# Trials on a minibinder against Candida albicans glyoxalase 3

The surface of glyoxalase 3 that the binder covered in the models was made of loops and parts of helices. It was rich in aspartate and glutamate, with aliphatic and aromatic side chains among them. The binder was a 77-residue minibinder.

Target sequence: MVKVLLALTSYNETFYSDGKKTGVFVVEALHPFEVFRKKGYEIQLASETGTFGWDDHSVVPDFLNGEDKEIFDNVNSEFNVALKNLKKASDLDPNDYDIFFGSAGHGTLFDYPNAKDLQKIATTVYDKGGVVSAVCHGPAIFENLNDPKTGEPLIKGKKITGFTDIGEDILGVTDIMKKGNLLTIKQVAEKEGATYIEPEGPWDNFTVTDGRIVTGVNPQSAVKTAEDVIAAFECN

Starting binder sequence: ELGVTREDLRRAPVVPERRNGKPRFYFRFSPIHVVAVDERGRLVGSSAPLLEPAFRALLEENRDVVLERVVEALEAQ

Structure prediction before any mutation:
């Protein structure tokens, strides 16, 4: 049975200019979860510390409605049952997983770059022939992440995408990110020797597959990103 | 309800940008509600896709204000 490690950020603190917290962007965890479950894959949710919290913007009706809201509100949904079994990354055996999926929210910018235990799972998955993936800000997981087989950045020479620099400007978070010494996803790509592929618009449904690295831009891309992970894994 | 009015169109910050040589104008109604229009004032994207039909209707109903804001943003450069 195919096993997915679905990573969540542990960061859940005030971030936005309106005083709201960043954290896990609900649908960027929920939609990949549903895509993988529909395929019959087993899923383990994990975070670096074993804790998480929701991005405050991600829970409002604009971004969480319809069937997504029904699942979110149902304490007995498969998604909520899986959240109750969230594991600390250091408690997991990296060899147990075939797929790594980095979920999102601006919170990832604070912890994924130094989430050594999540990162170890990602490189172990990749080096065993699995697929490593991330959506939106989730590609922050690639910052400071060297492949132990090569000694080089895991994404060096790869094409990736992720949340756009213009999207950060439009959302008004560029200055707070600079103050926090947080890199944009394009900057992560440049730092690690990857090529950032920019979508035509910041809210396009847009993904990039480069071998066994699969990335998507934004919440609108979360379903397609997970679907492209399945395609990449099953065509291996 | 959208909660965004003709007066919000007059007051919202507008961020001009260029994408592939084409101008885009981002109306920032709130930290989470941003609407992108082209130089003709037509909706070309938003931060909240589910609200796009309502935003499109607002923009179409108020094209005079939208185009005025686009011209102002171009002249401010």
């Amino acid at each position: 049975m195919v096993k997915v490690l679905l990573a969540l950020t542990s960061y859940n603190e005030t971030f936005y200019s309106d005083g709201k917290k960043t954290g896990v962007f609900v649908v960027e965890a929920l939609h990949p979860f549903e895509v993988f479950r529909k395929k019959g894959y087993e899923i383990q949710l994990a975070s670096e510390t074993g804790t998480f919290g929701w991005d405050d913007h991600s829970v409002v009706p604009d971004f969480l409605n319809g069937e997504d809201k029904e699942i979110f509100d149902n304490v007995n949904s498969e998604f909520n049952v899986a959240l109750k079994n969230l594991k600390k990354a250091s408690d997991l055996d990296p060899n147990d997983y075939d797929i790594f999926f980095g979920s999102a929210g601006h919170g990832t910018l604070f912890d994924y770059p130094n989430a050594k235990d999540l990162q170890k799972i990602a490189t172990t998955v990749y080096d065993k022939g699995g697929v490593v993936s991330a959506v939106c800000h989730g590609p922050a997981i690639f910052e400071n992440l060297n492949d132990p087989k090569t000694g080089e950045p895991l994404i060096k020479g790869k094409k990736i995408t992720g949340f756009t620099d213009i999207g950060e400007d439009i959302l008004g978070v560029t200055d707070i990110m600079k103050k926090g010494n947080l890199l944009t996803i394009k900057q992560v790509a440049e730092k690690e020797g990857a090529t950032y592929i920019e979508p035509e618009g910041p809210w396009d449904n847009f993904t990039v597959t480069d071998g066994r690295i699969v990335t998507g831009v934004n919440p609108q891309s979360a379903v397609k990103t997970a679907e492209d992970v399945i395609a990449a894994f099953e065509c291996n | 309800e959208l909660g965004v009015t003709r007066e919000d169109l007059r007051r919202a910050p507008v961020v001009p940008e260029r994408r592939n040589g084409k101008p885009r104008f981002y109306f920032r109604f709130s930290p989470i509600h941003v609407v992108a229009v082209d130089e003709r004032g037509r909706l070309v994207g938003s931060s909240a896709p589910l609200l796009e039909p309502a935003f499109r209707a607002l923009l179409e109903e108020n094209r005079d204000v939208v185009l005025e804001r686009v011209v102002e943003a171009l002249e401010a450069q």

Nothing was measured at the bench; every structure and every outcome was computed. Each trial was made on the best design so far, called the baseline, and compared with it.

## Trial 1: V34F, G45A, S46V, L50S

With V34F, G45A, S46V and L50S in place, the binder was predicted to bind about as well as the start. The changes added bulk to its third and fourth strands and made a site on its second helix polar. Neither design could be placed reliably on the target, so there were no contacts to compare. The start remained the baseline.

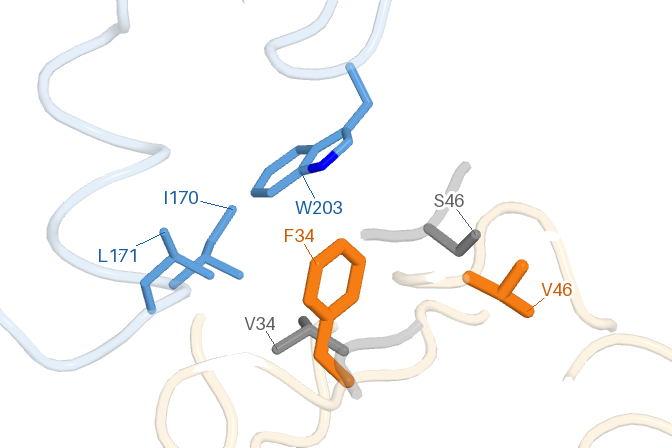
Binder changes V34F and S46V with target I170, L171 and W203, showing old side chains in gray, new ones in orange and target residues in blue. Dashes in these pictures mark polar contacts in a single prediction; the description keeps to bonds found in a majority of the models.

## Trial 2: Y26M, I32Y, S47D, L50H

Grafting Y26M, I32Y, S47D and L50H onto the baseline loosened its predicted grip. The binder lost an aromatic ring on its second strand, gained a ring and an acid in its loops, and traded a helix leucine for histidine. Its position on the target stayed uncertain, leaving the loss unexplained, and the set was dropped.

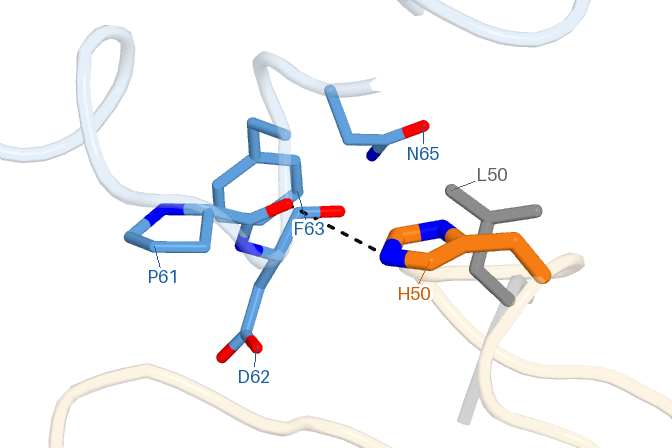
Binder change L50H with target P61, D62, F63 and N65.

## Trial 3: R19F, I32E, H33R, G45I

Predicted affinity for the R19F, I32E, H33R and G45I variant went down. Two binder strand positions became hydrophobic, and two adjacent loop positions took opposite charges. Without a dependable binding geometry, no single change could be blamed. None was kept.

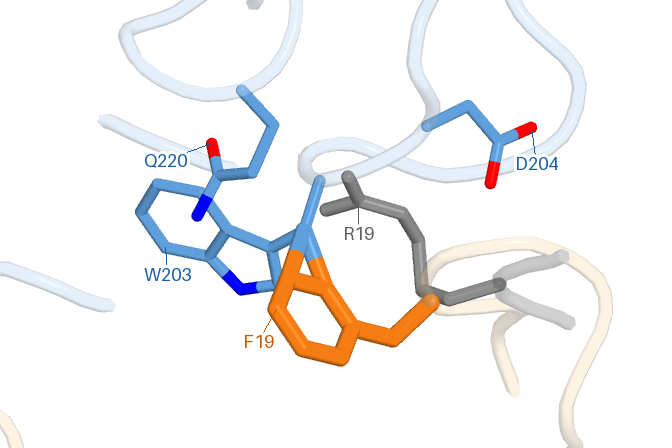
Binder change R19F, with the old binder laid onto the new pose, and target W203, D204 and Q220.

## Trial 4: H33K

With H33K, the binder was predicted to grip the target slightly worse. A lysine in a binder loop might seem to suit an acidic surface, but exchanging the histidine ring for a flexible positive charge did not help. Neither model was certain enough to show why, and histidine stayed.

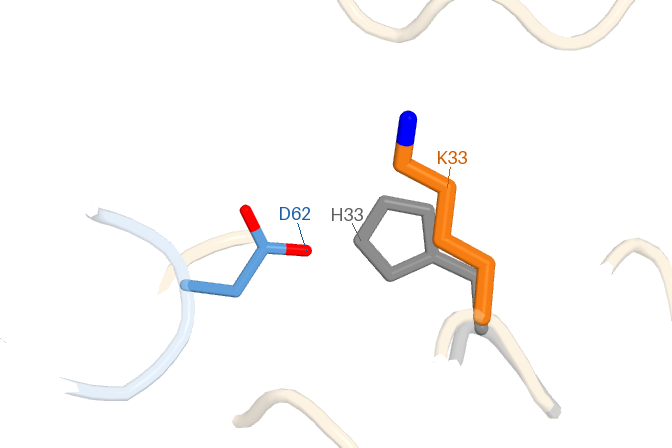
Binder change H33K with target D62.

## Trial 5: S47N

The S47N variant was predicted to bind better and became the baseline. For the first time the binder took up a credible position, with its loop residue N47 resting against target W203. Asparagine reaches farther than serine and has a flat amide that can lie against an indole ring, which may have helped it settle. The serine offered no trustworthy contacts for comparison.

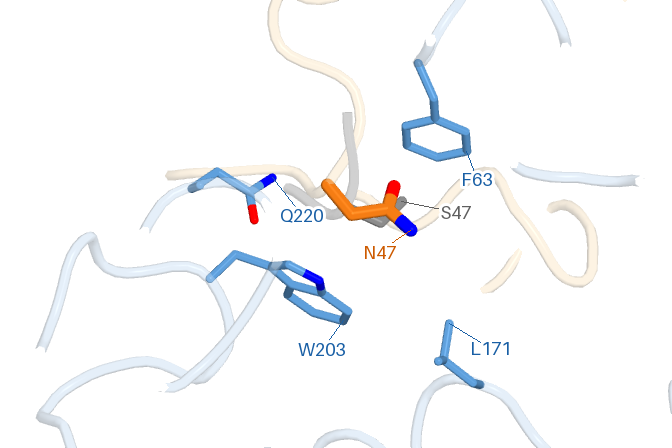
Binder change S47N with target F63, L171, W203 and Q220.

## Trial 6: N20Y

With N20Y in place, modelled binding was about the same. In its binder loop, N20 had leaned on target E200; tyrosine kept that contact and added a hydrogen bond to the backbone of target E198. Binder K22 and R24 also reached E200, the arginine through a salt bridge, while binder R19 let go of it and binder V15 left target I170. The gains and losses appeared to cancel, and N20 stayed.

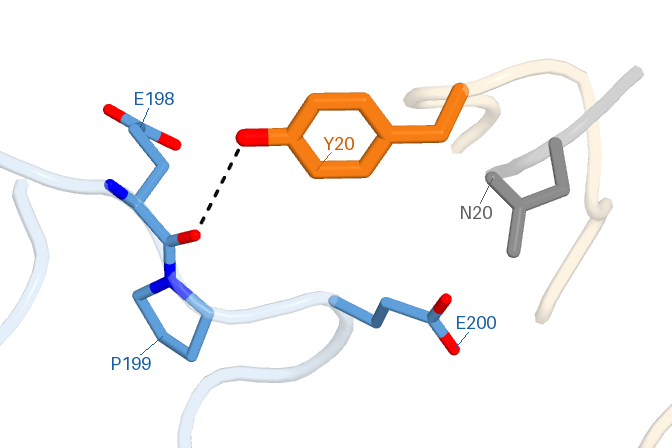
Binder change N20Y with target E198, P199 and E200.

## Trial 7: P31N

Grafting P31N onto the baseline left its predicted grip essentially unchanged. The binder's loop proline had sat against target D18 and H57. Asparagine touched target Y16 and H57 and formed hydrogen bonds to target S17 and the backbones of D18 and L171.

Elsewhere, binder R19 switched its salt bridge from target E198 to D204, and binder Y26 lost target W203. These shifts, or the cost of stripping water from the amide, may have offset the new bonds. The change was not kept.

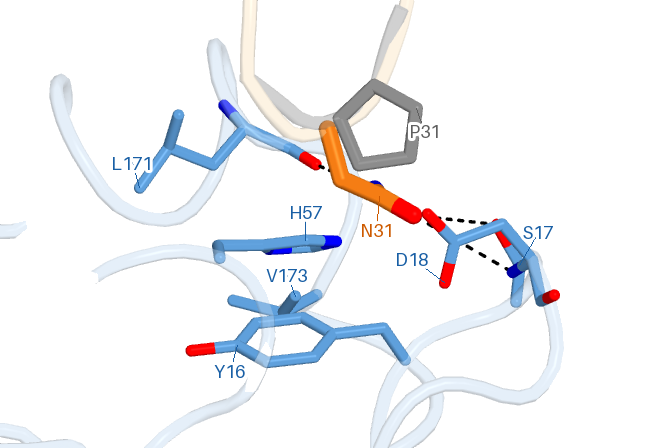
Binder change P31N with target Y16, S17, D18, H57, L171 and V173.

## Trial 8: E17D, P23I, H33M, V34F

Predicted affinity for the E17D, P23I, H33M and V34F variant probably went down. In the baseline, binder E17 lay against target I166, binder H33 hydrogen-bonded to target D62, and binder V34 touched target I170 and W203. Binder P23 had no consistent partner.

The variant no longer docked convincingly. Methionine could not replace histidine's hydrogen bond, and phenylalanine may have crowded the tryptophan, but the effects were not separated. The baseline stood.

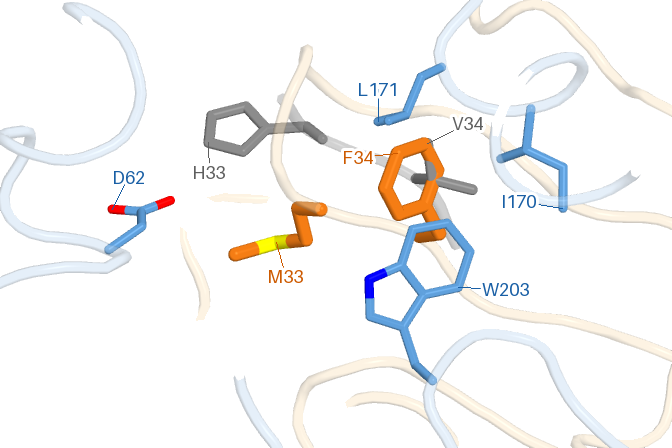
Binder changes V34F and H33M with target D62, I170, L171 and W203.

## Trial 9: Y26L, H33F, V34M, L50T

With Y26L, H33F, V34M and L50T, the binder gripped worse in the prediction. All four positions had touched the target: binder Y26 spanned target I170, P202 and W203, binder L50 met target N65, and binder H33 and V34 made the contacts just described.

The variant had no well-defined position and was discarded. Losing the broad tyrosine ring, losing the hydrogen bond to target D62 or altering either of the other sites could each have contributed.

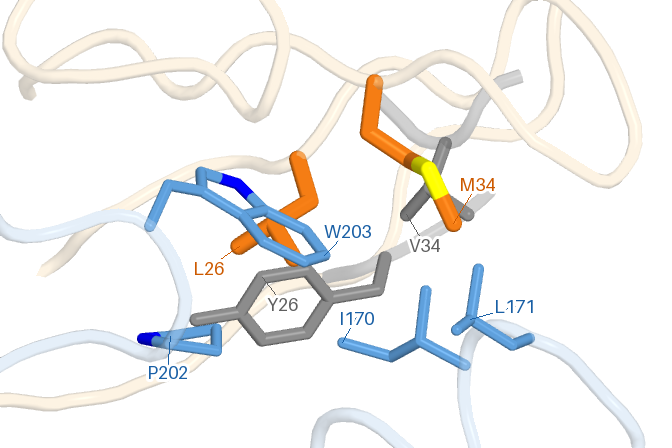
Binder changes V34M and Y26L with target I170, L171, P202 and W203.

## Trial 10: V34A

The V34A variant was predicted to bind far better and was carried forward. On the binder's third strand, valine had touched target I170 and W203, whereas alanine touched only W203. Around it, binder A36 gained contact with W203, binder Y26 reached target I166, and binder V15 moved from target I170 to D169.

The branched valine had plausibly acted as a spacer, and trimming it let the sheet seat more closely. That reading also fitted the lack of any gain from the sets containing phenylalanine or methionine here.

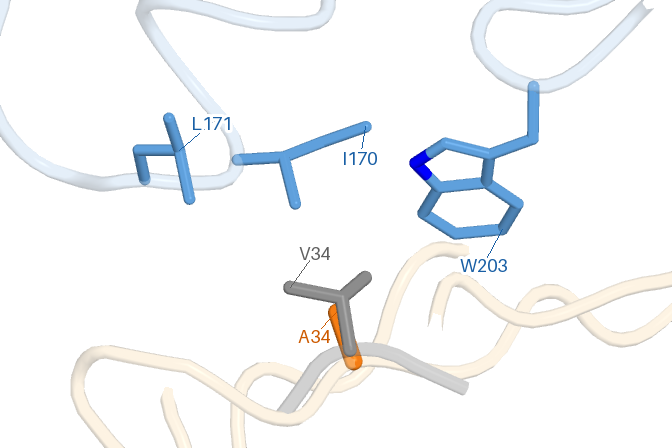
Binder change V34A with target I170, L171 and W203.

## Trial 11: S46V

With S46V in place, the binder was expected to bind about as well as the baseline. Serine on its fourth strand had only grazed target W203, and valine only grazed target W203 and Q220, probably burying too little surface to matter. Nearby shifts, including a new salt bridge from binder K22 to target E200 and lost packing between binder H33 and target D62, brought no net benefit. Serine stayed.

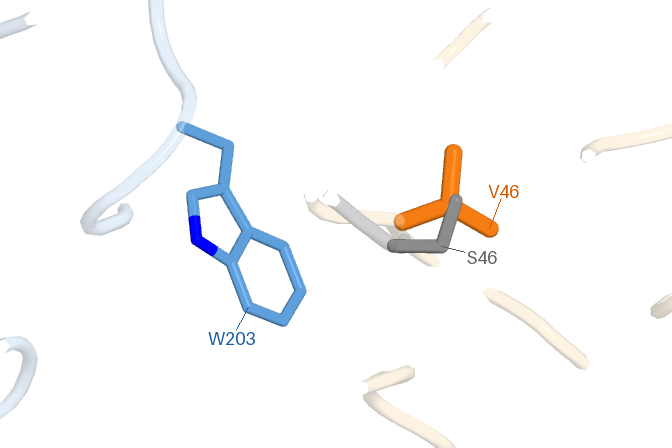
Binder change S46V with target W203.

## Trial 12: P31D, A36G, L51H, L67R

Grafting P31D, A36G, L51H and L67R onto the baseline slightly improved its predicted grip, and all four were adopted. Binder D31 kept proline's contact with target D18, touched target H57, and hydrogen-bonded to target S17 and the D18 backbone, although it brought two acids close together.

On the binder's second helix, L51 had hardly reached target D62, while H51 lay against it and formed a hydrogen bond, a more natural pairing for a carboxylate. Binder G36 reduced alanine's contact with target W203 to a light brush, and binder position 67 had no lasting target contact before or after. This trial could not assign the gain to any one change.

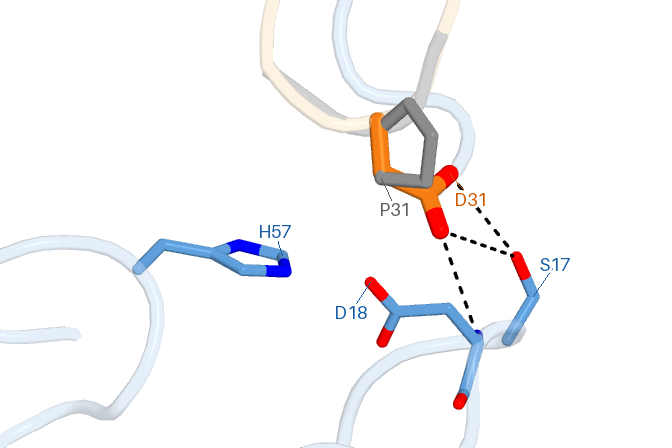
Binder change P31D with target S17, D18 and H57.

## Trial 13: S46V

Predicted affinity for the S46V variant, now made on the updated baseline, stayed about the same. Serine and valine both just skimmed target W203 and Q220. Binder N20 gained a hydrogen bond to target E200, among other small shifts, without evident benefit. Position 46 again looked peripheral, and the change was not kept.

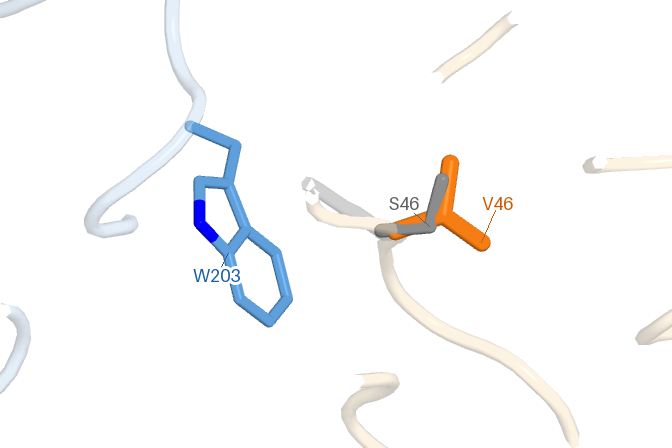
Binder change S46V with target W203.

## Trial 14: E17Y, V35I, R42N, G45F

With E17Y, V35I, R42N and G45F, the binder's computed grip was far worse. Binder E17 had rested on target I166 near the like-charged E198, binder V35 and G45 had been at the fringe of target W203, and binder R42 had no regular partner.

The variant could not be placed reliably and was dropped. A phenyl ring in place of glycine may have obstructed the approach to W203, or tyrosine may have fitted poorly at position 17, but neither was tested alone.

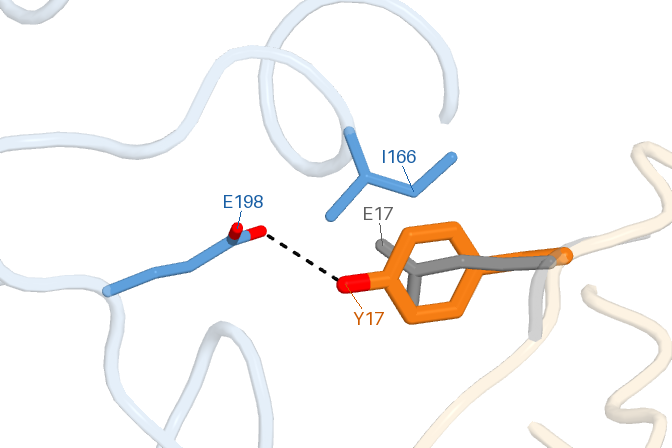
Binder change E17Y with target I166 and E198.

## Trial 15: D31P

The D31P variant was predicted to bind about as well as the baseline. Restoring the binder's proline removed the hydrogen bonds to target S17 and D18 along with the charge repulsion, leaving only packing against D18. Binder R19 moved its salt bridge from target E198 to E200.

Aspartate therefore seemed dispensable, suggesting that the slight gain in trial 12 owed more to the other changes. With no improvement to adopt, D31 stayed.

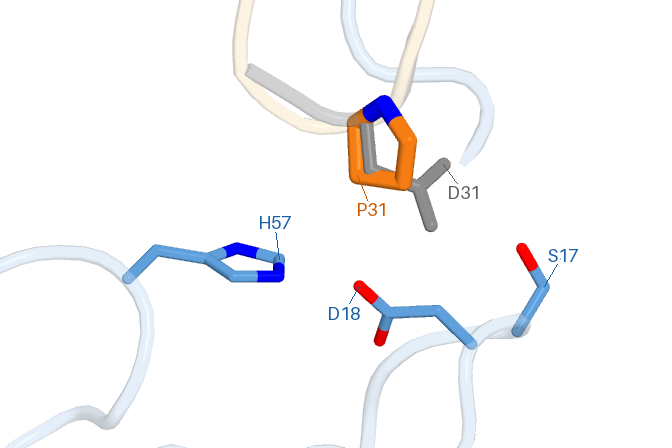
Binder change D31P with target S17, D18 and H57.

## Trial 16: E17T

With E17T in place, the binder was predicted to bind far worse. Threonine on its first strand kept the contact with target I166 and removed a negative charge near target E198, which might have been expected to help. Binder R19, however, lost its salt bridge to E198 and its hydrogen bond to the target P199 backbone, turning toward target G201 and D204.

Glutamate may have helped orient that arginine. Yet R19 lost the same bonds in trial 15 without penalty, so the contacts did not fully explain so large a drop. E17 was retained.

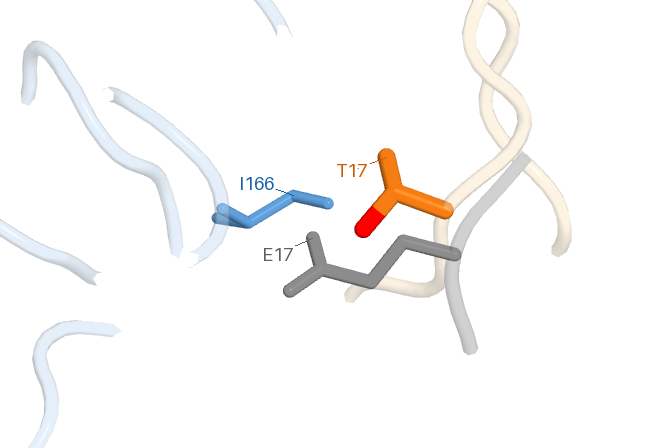
Binder change E17T with target I166.

## Trial 17: N47F

Grafting N47F onto the baseline loosened its predicted grip. Binder N47 had touched only target W203, whereas phenylalanine also met target F63 and L171 and made a backbone hydrogen bond to target Q220. Binder A48 reached F63 as well.

The added contacts did not account for the loss. Since asparagine outperformed both serine and phenylalanine, this loop site may suit a medium-sized polar side chain. N47 stayed.

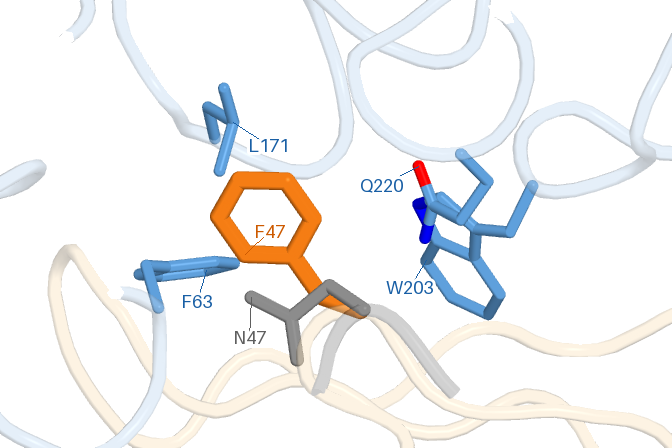
Binder change N47F with target F63, L171, W203 and Q220.

## The best design

The best design came from trial 12 and carried P31D, V34A, A36G, S47N, L51H and L67R. It was predicted to bind far better than the start, although its modelled interface was only moderately certain.

Final binder sequence: ELGVTREDLRRAPVVPERRNGKPRFYFRFSDIHAVGVDERGRLVGSNAPLHEPAFRALLEENRDVVRERVVEALEAQ

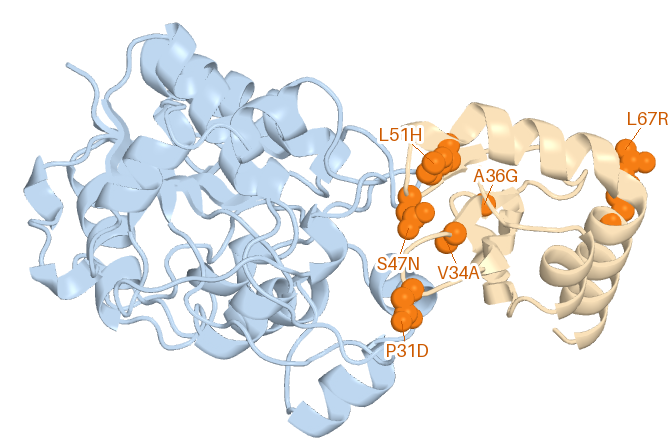
The whole final complex, with the target in pale blue, the binder in pale orange and side chains that differ from the start as orange spheres.

## What this target wants from a binder

The predictions favored a close fit around target W203, with a small alanine at binder position 34 and asparagine at 47, the two gains traced to single changes. Binder Y26 spread an aromatic ring across target I166, I170, P202 and W203, while binder R28 hydrogen-bonded to the backbones of target I170 and L171. Neither was varied alone.

Around that core, the predictions favored glutamate over threonine at binder position 17, despite the nearby target acid. The best design also paired binder R19 with target E198 through E200, binder I32 with target H57 and F63, and binder H33 and H51 with target D62. Binder position 31 tolerated proline, asparagine or aspartate, and position 46 serine or valine.

The predictions argued against E17T, N47F and, mildly, H33K, and against side chains larger than alanine at binder position 34. Bulk at position 45 was suspect only from combined changes. Extra hydrogen bonds or contacts did not reliably raise predicted affinity, and the largest gain came from making a side chain smaller.